Redesigning a minibinder against a STAS domain protein

The target is a STAS domain-containing protein from Streptomycetaceae, possibly shown here as only one of its domains.

Target sequence: MATTVTLDGELDLLTTARTTGLLAAAALTTSDIVVDLRSVTFMDATGLGPLVRTACQMGRRGGRVTLVVTDPWLERVLRLARLTDLFTVVRQCGDADTYCPRHA

The starting binder is a three-helix protein of 71 residues: MSKAVKELKKLRKNSKFYEEYKRASREAMEALAAAAEGPPNPERAEKKLRQMIRLSREFIKYFAKKVKREQ

Backbone model:
Amino acid sequence: MATTVTLDGELDLLTTARTTGLLAAAALTTSDIVVDLRSVTFMDATGLGPLVRTACQMGRRGGRVTLVVTDPWLERVLRLARLTDLFTVVRQCGDADTYCPRHA
Amino acid sequence: MSKAVKELKKLRKNSKFYEEYKRASREAMEALAAAAEGPPNPERAEKKLRQMIRLSREFIKYFAKKVKREQ
């Protein structure tokens, strides 16, 4: 069973500690984390940091981090930076490689 | 509180320069991502991320200076 972390607003230097804490809490209970980024309005590299570090941690444990992304810019950055092997990237619930919670 | 945190807080309060910062940051992240070379692996991903973070910090500083000069 995957744990879902939903993020919103701006992911940057001011929110990095909160994002890190949420991901660390999820990592205590599972090696398969879904991070829903569909409500994120802006992300810079400092905001991406906790996601990359958590994905590396989950990979070492034989799990994965799945990102739910609809922003074409973010999809492009992940692809160009060669991060698509580090994450599973989906656009919504029901994509073949991931569980996506359907209940709040 | 780090200098970059204080600078970003000041920058967020000025909507004109904050929007310019966000636009420049997105473009720079995309350009640096496009410059990635070699097969993907965790070490290269982390190295590239550190480069991108360093550039983001420079943009925060640059645009925070613009806010200060206009106050």
């Amino acid at each position: 069973m995957a744990t879902t972390v939903t993020l919103d607003g701006e992911l940057d230097l001011l929110t990095t500690a909160r994002t890190t804490g949420l991901l660390a809490a999820a990592a205590l209970t599972t090696s398969d984390i879904v991070v829903d980024l569909r409500s994120v309005t802006f992300m810079d590299a400092t905001g991406l940091g906790p996601l990359v570090r958590t994905a590396c941690q989950m990979g070492r444990r034989g799990g994965r981090v799945t990102l739910v992304v609809t922003d074409p810019w973010l999809e492009r950055v992940l692809r160009l930076a060669r991060l698509t092997d580090l994450f599973t990237v989906v656009r919504q619930c029901g994509d073949a490689d991931t569980y996506c919670p359907r209940h709040a | 509180m780090s200098k970059a945190v204080k600078e970003l807080k000041k920058l967020r309060k000025n909507s004109k320069f904050y929007e310019e910062y966000k636009r420049a940051s997105r473009e720079a992240m995309e350009a640096l991502a496009a410059a990635a070379e070699g097969p993907p692996n965790p070490e290269r991903a982390e190295k590239k991320l550190r480069q991108m973070i360093r550039l983001s910090r420079e943009f925060i500083k640059y645009f925070a200076k613009k806010v200060k000069r206009e106050q």

The target's site combines an acidic and hydrophobic loop (Glu10 to Leu14), a central stretch around Phe42, Asp44 and Ala45, and a largely nonpolar helical face from Trp73 to Ala81. Every structure and effect on binding described here comes from computation, not experiment. Each candidate mutates the incumbent, the best design so far, and is compared with it.

1. L8I/K22Y/A33W alters three contacts. Binder Leu8 rests on target Asp12 and Leu14, Lys22 on target Phe42, and Ala33 on target Val77, Leu80 and Ala81. The candidate is predicted to bind far more weakly than the incumbent and is discarded. No reliable bound arrangement emerges. Tryptophan may be too large for the space alanine fills, though the other mutations could also be responsible.

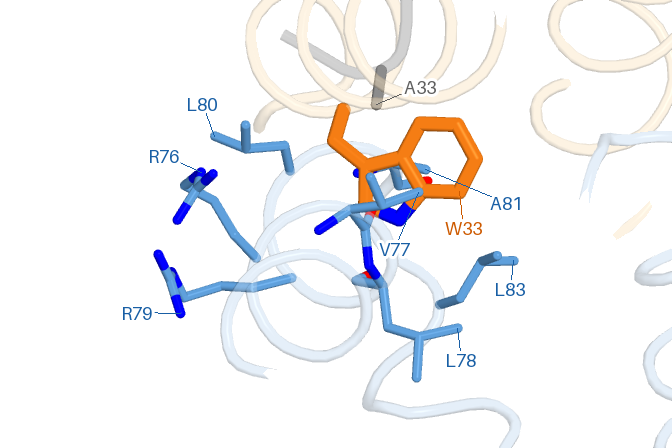
A33W, laid onto the earlier design's pose near target Val77, Leu80 and Ala81, with the old side chain gray, the new one orange and target residues blue. In every panel, a dashed line is a polar contact in that particular model; the text counts only contacts that most of the models share.

2. E46D shortens a helix 3 glutamate that only grazes target Val52 and Cys56. The computed verdict is neutral, and the incumbent stays. Aspartate makes no lasting contact, which suggests that the original touch contributes little.

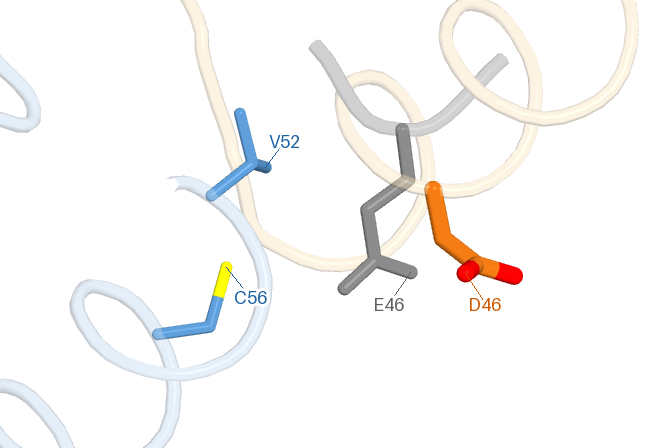
E46D beside target Val52 and Cys56.

3. In S25T/E30A/I53L, binder Ser25 starts out brushing target Phe42 and Asp44. Glu30 lies against target Trp73 and pairs with Arg76, while Ile53 covers target Ala45 and Thr46. Predicted binding moves neither up nor down, so nothing is kept. Thr25 packs more fully and Leu53 retains the isoleucine's partners, but Ala30 gives up the salt bridge, and binder Ser56 loses its hydrogen bond to target Asp44. Gains and losses may cancel, or each may be small.

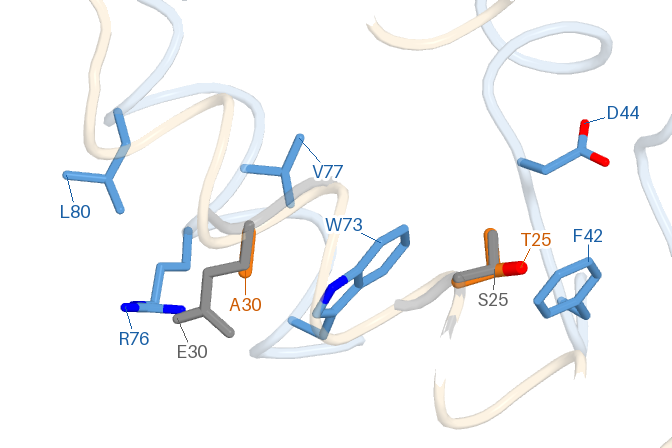
E30A and S25T with target Phe42, Asp44, Trp73 and Arg76.

4. Y21E replaces a helix 2 tyrosine that packs against target Phe42 and hydrogen-bonds to Asp44. The mutation appears, in the model, to impair binding severely and is dropped. The candidate has no dependable pose. Glutamate probably costs twice, removing an aromatic ring and bringing negative charge toward the target's aspartate.

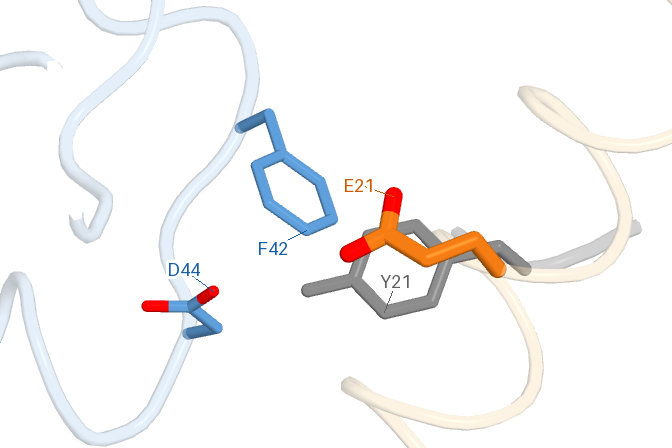
Y21E near target Phe42 and Asp44.

5. V5K/E37S/R57F touches three separate regions. Binder Val5 contacts target Leu13 and Leu14, loop residue Glu37 has no regular partner, and Arg57 skims target Leu13 and Thr46. The set is predicted to stabilize binding and becomes the incumbent. Lys5 keeps both leucine contacts, Ser37 remains free, and Phe57 settles against target Leu13. That hydrophobic contact, or added positive charge near the acidic loop, may explain the gain, but neither is isolated. Binder Arg12 loses its salt bridge to target Glu10, and Ser56 its hydrogen bond to target Asp44.

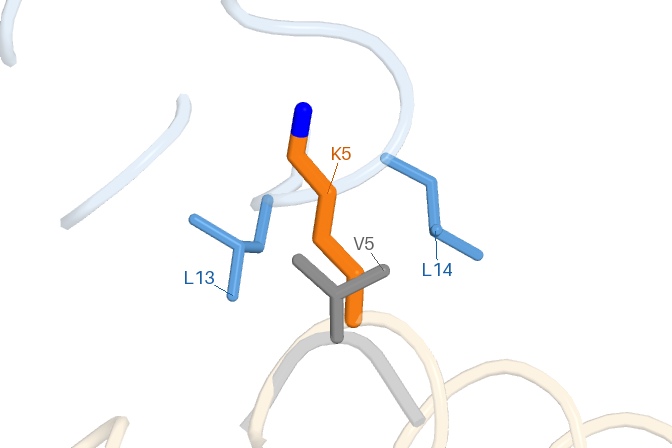
V5K alongside target Leu13 and Leu14.

6. R26P/A34E/P42S replaces binder Arg26, which packs against target Phe42 and Trp73, pairs with Asp71 and makes a backbone hydrogen bond to Trp73. Binder Ala34 lightly meets target Leu80, as Pro42 does target Cys56 and Leu86. Modelled engagement wanes sharply, and the set is rejected. Pro26 keeps only the Trp73 interactions, Glu34 leans on Leu80, and Ser42 has no stable contact. Proline lacks the amide hydrogen a helix needs, so strain in helix 2 is a plausible cause.

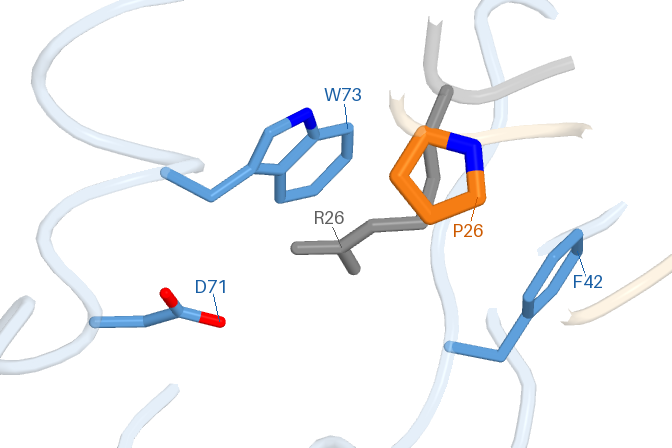
R26P with target Phe42, Asp71 and Trp73.

7. A4L/M52F/S56N enlarges three binder residues in faint contact: Ala4 with target Leu13, Met52 with target Ala45, and Ser56 with target Asp44 to Thr46. Binding is expected to be on par with the incumbent, which stands. Leu4 and Phe52 remain marginal. Asn56 packs against target Asp44 and Ala45 and hydrogen-bonds to the Ala45 backbone, yet the set shows no net benefit.

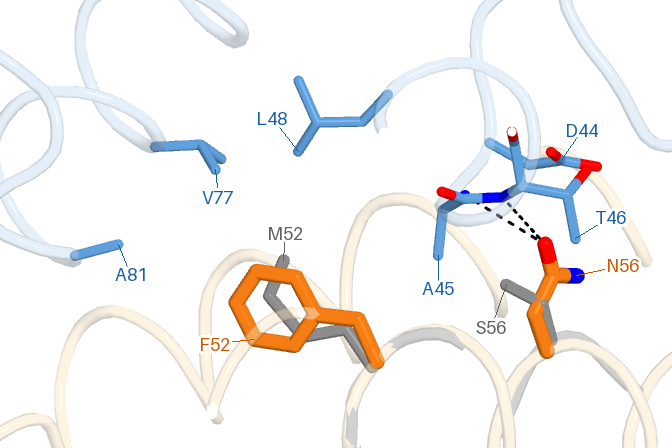
S56N and M52F around target Asp44, Ala45, Thr46 and Leu48.

8. M29L changes a helix 2 methionine lying across target Asp44, Ala45 and Trp73. The prediction comes out level, and methionine stays. Leucine reaches the same residues, so a similarly sized hydrophobic side chain seems adequate in this background.

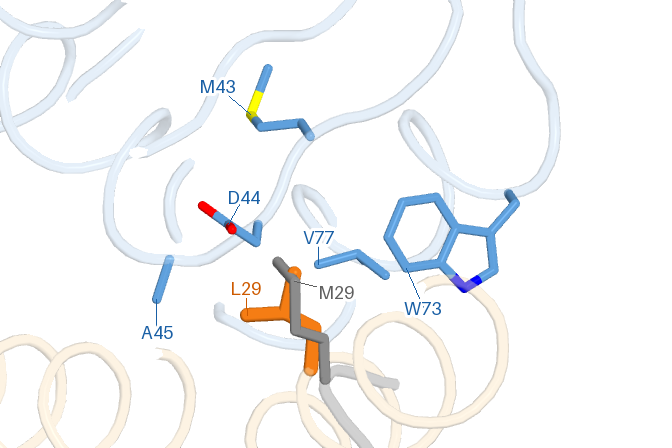
M29L among target Asp44, Ala45 and Trp73.

9. R12E/A33M/K48R reverses the charge of binder Arg12, which pairs with target Asp12 and contacts Glu10 and Leu14. It also lengthens Ala33, seated on target Val77, Leu80 and Ala81, and swaps the unengaged Lys48. Predicted binding moves downward, and the set is abandoned. Binder Glu12 now sits close to target Asp12, making repulsion a likely contributor. Met33 keeps alanine's partners, Arg48 finds none, and binder Arg26 loses its bridge to target Asp71.

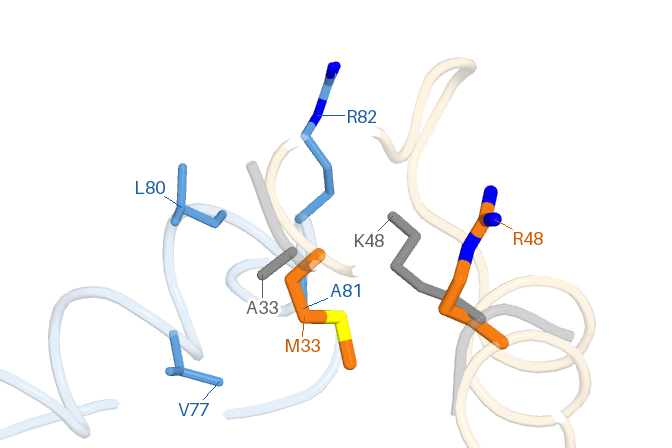
A33M and K48R with target Val77, Leu80, Ala81 and Arg82.

10. K9R exchanges a helix 1 lysine that lies against target Leu14. It appears to have no effect on computed binding and is not retained. Arginine makes the same contact, presumably because either side chain offers the leucine a hydrocarbon stem.

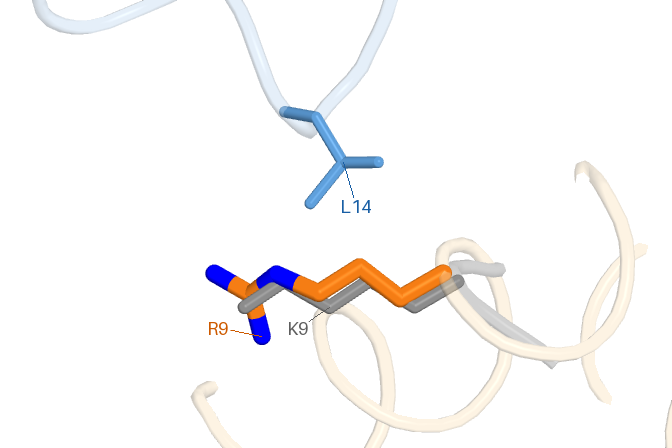
K9R next to target Leu14.

11. L8I/Y21L/E30R removes binder Leu8 from target Asp12, Leu13 and Leu14, Tyr21 from target Phe42 and Asp44, and Glu30 from its salt bridge with target Arg76. The combination is predicted to be strongly destabilizing, and the incumbent remains. No trustworthy pose is available to explain why. Leucine cannot supply tyrosine's hydrogen bond, Arg30 would face another arginine, and L8I was also present in candidate 1, so all three are suspects.

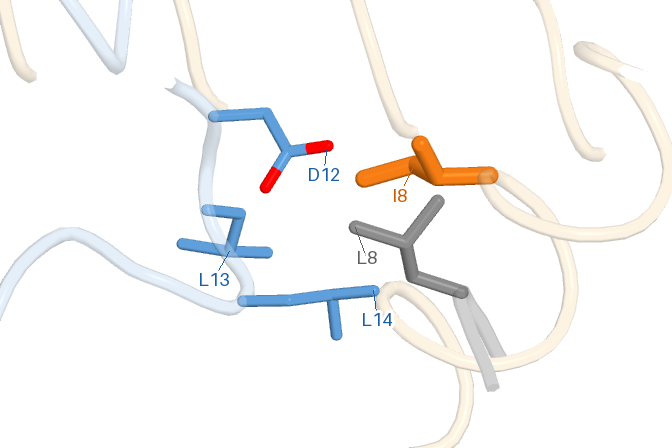
L8I near target Asp12, Leu13 and Leu14.

12. M1I/S25W/A34G changes binder Met1, which rests on target Leu13, along with Ser25 and Ala34, which skirt target Phe42/Asp44 and Leu80 respectively. Modelled engagement declines, and the mutations are set aside. Ile1 loosens its contact and Gly34 stays peripheral. Trp25 spreads over target Phe42, Asp44 and Ala45, while binder Met29 leaves the latter two for target Val77. The large ring may displace a useful neighbour, and glycine may weaken the helix.

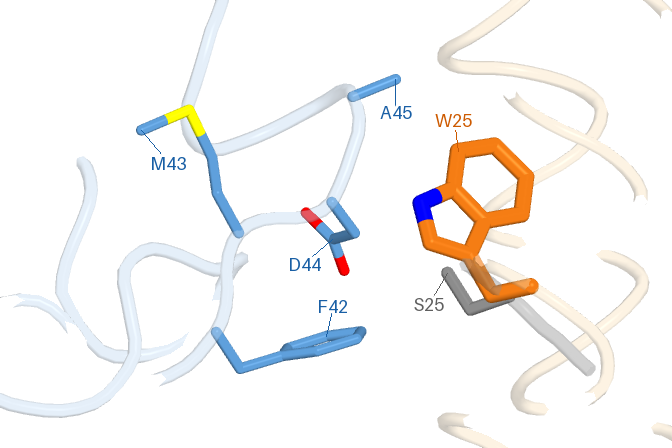
S25W against target Phe42, Met43, Asp44 and Ala45.

13. L49V shortens a helix 3 leucine that contacts target Ala45, Leu48 and Val52. The candidate is expected to bind more strongly and takes over as incumbent. Valine keeps Leu48 and Val52 but releases Ala45, and binder Glu46 now packs against target Cys56. The smaller side chain may let the helix seat more closely.

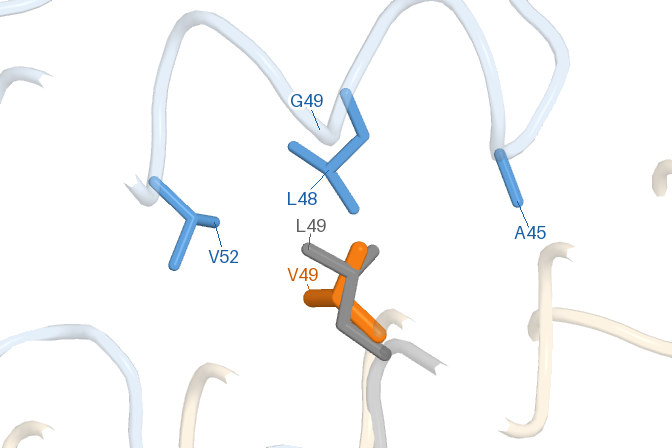
L49V facing target Ala45, Leu48, Gly49 and Val52.

14. M29L is tried on the new incumbent, whose Met29 still spans target Asp44, Ala45 and Trp73. The computed verdict is a loss, so methionine stays. Leucine retains those partners, but binder Arg26 loses its backbone hydrogen bond to target Trp73, and binder Ala45 parts from target Leu86. Only L49V separates this comparison from candidate 8, so the fit around Val49 may be less tolerant of a branched residue at position 29.

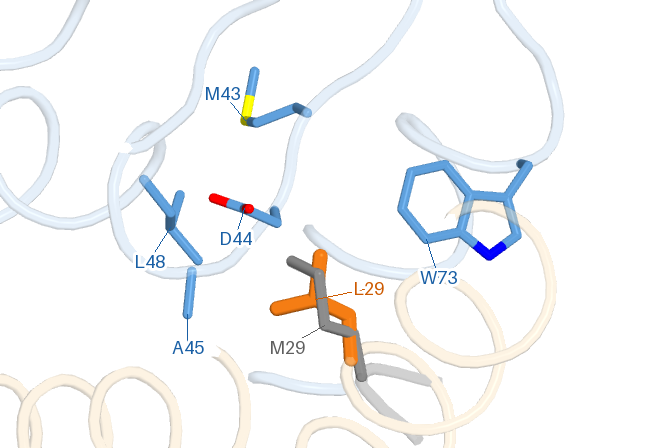
M29L with target Asp44, Ala45, Leu48 and Trp73.

15. R26K replaces the binder arginine that pairs with target Asp71 and holds Trp73 through packing and a backbone hydrogen bond. Predicted binding shows no shift, and the incumbent is kept. Lysine preserves both Trp73 interactions and adds target Phe42, but drops the salt bridge, which therefore seems replaceable.

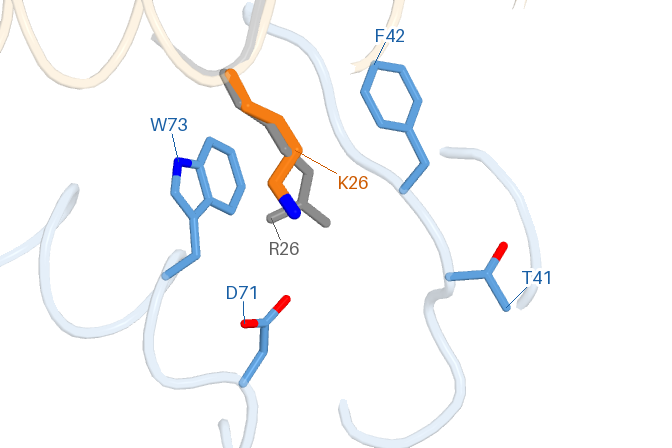
R26K near target Phe42, Asp71 and Trp73.

16. R12K/R26K/S56D combines that exchange at binder Arg26, beside target Asp71 and Trp73, with changes to Arg12, which pairs with target Asp12 and contacts Leu14, and Ser56, which grazes target Asp44 to Thr46. The set appears to improve modelled binding and becomes the incumbent. Lys12 bridges both target Glu10 and Asp12, binder Tyr18 packs against and hydrogen-bonds to target Glu10, and Lys26 lies on target Phe42 and Trp73. Asp56 hydrogen-bonds to the target's Ala45 backbone despite the like charge of nearby Asp44. Since R26K alone was neutral, and Asn56 made a similar bond in a neutral set, the network around Glu10 is an attractive but unproven explanation.

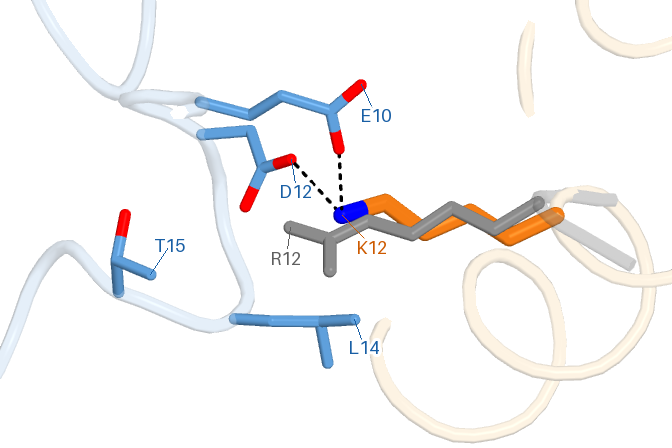
R12K with target Glu10, Asp12 and Leu14.

17. P40E replaces a binder loop proline resting on target Arg82 and Asp85. It is predicted to destabilize binding and is not adopted. Glutamate forms no persistent contact, even with that arginine available, and binder Ala33 slips off target Val77. Proline probably provides both a packing surface and a rigid loop.

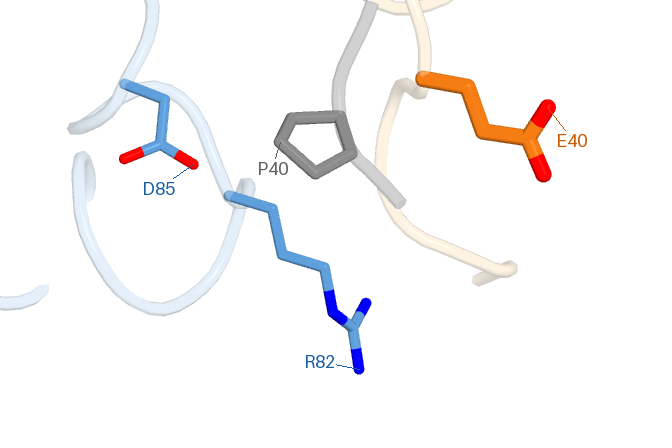
P40E near target Arg82 and Asp85.

18. Y21W/L32F/M52A changes binder Tyr21, engaged with target Phe42 and Asp44; Leu32, which has no consistent contact; and Met52, which brushes target Ala45 and Leu48. Computed engagement falls steeply, leaving the incumbent in place. Trp21 packs against both of tyrosine's partners but lacks its hydrogen bond, Phe32 reaches target Ala81, and Ala52 stays marginal. Binder Asp56 also loses its bond to the target backbone. A need for tyrosine would fit every replacement at position 21, although other mutations accompany this one.

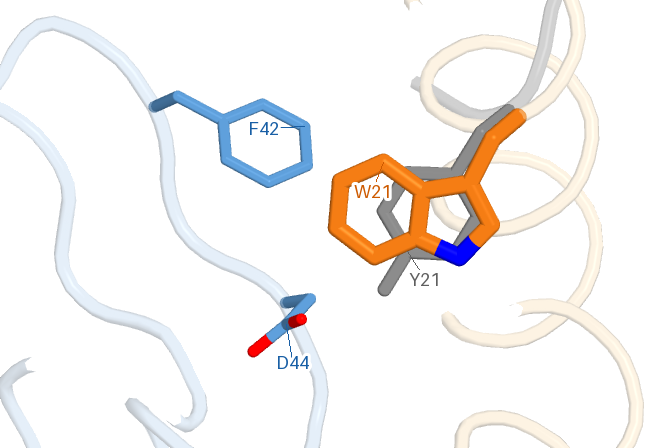
Y21W beside target Phe42 and Asp44.

The best design carries V5K/R12K/R26K/E37S/L49V/S56D/R57F, accumulated from candidates 5, 13 and 16. It has a confidently modelled interface and is predicted to bind far better than the starting design.

Final sequence: MSKAKKELKKLKKNSKFYEEYKRASKEAMEALAAAASGPPNPERAEKKVRQMIRLDFEFIKYFAKKVKREQ

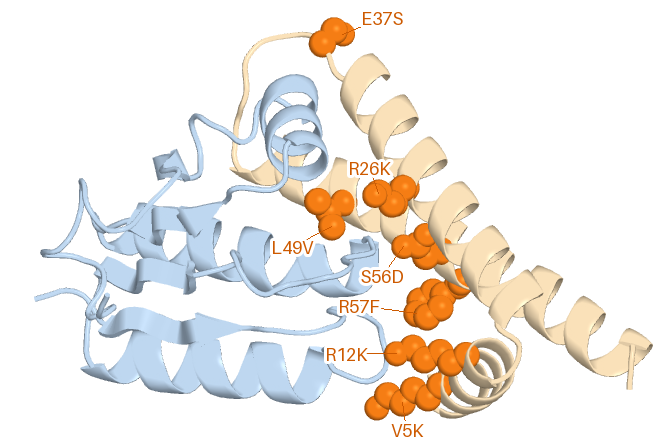
The final complex, with the target pale blue, the binder pale orange and side chains that differ from the start as orange spheres.

At the target's acidic loop, the predictions favor a positive residue at binder position 12, with lysine reaching both Glu10 and Asp12, and Tyr18 in support. Target Leu13 and Leu14 are covered by binder Leu8, Phe57 and the lysine stems at positions 5 and 9. At the centre, they favor Tyr21 for its ring against target Phe42 and its hydrogen bond to Asp44, methionine at 29, and lysine or arginine at 26 beside target Trp73. Binder Ala33 is the preferred fit against target Val77, Leu80 and Ala81, with Pro40 in the following loop. Helix 3 does best with a compact valine at 49 and accommodates isoleucine or leucine at 53 and a short polar residue at 56.

The clearest changes to avoid, each unfavorable alone in the predictions, are glutamate at 21 or 40 and leucine at 29 alongside Val49. Evidence from combined mutations also counts against other replacements of Tyr21, isoleucine at 8, negative charge at 12, proline at 26, arginine at 30, and bulky residues at 25 or 33.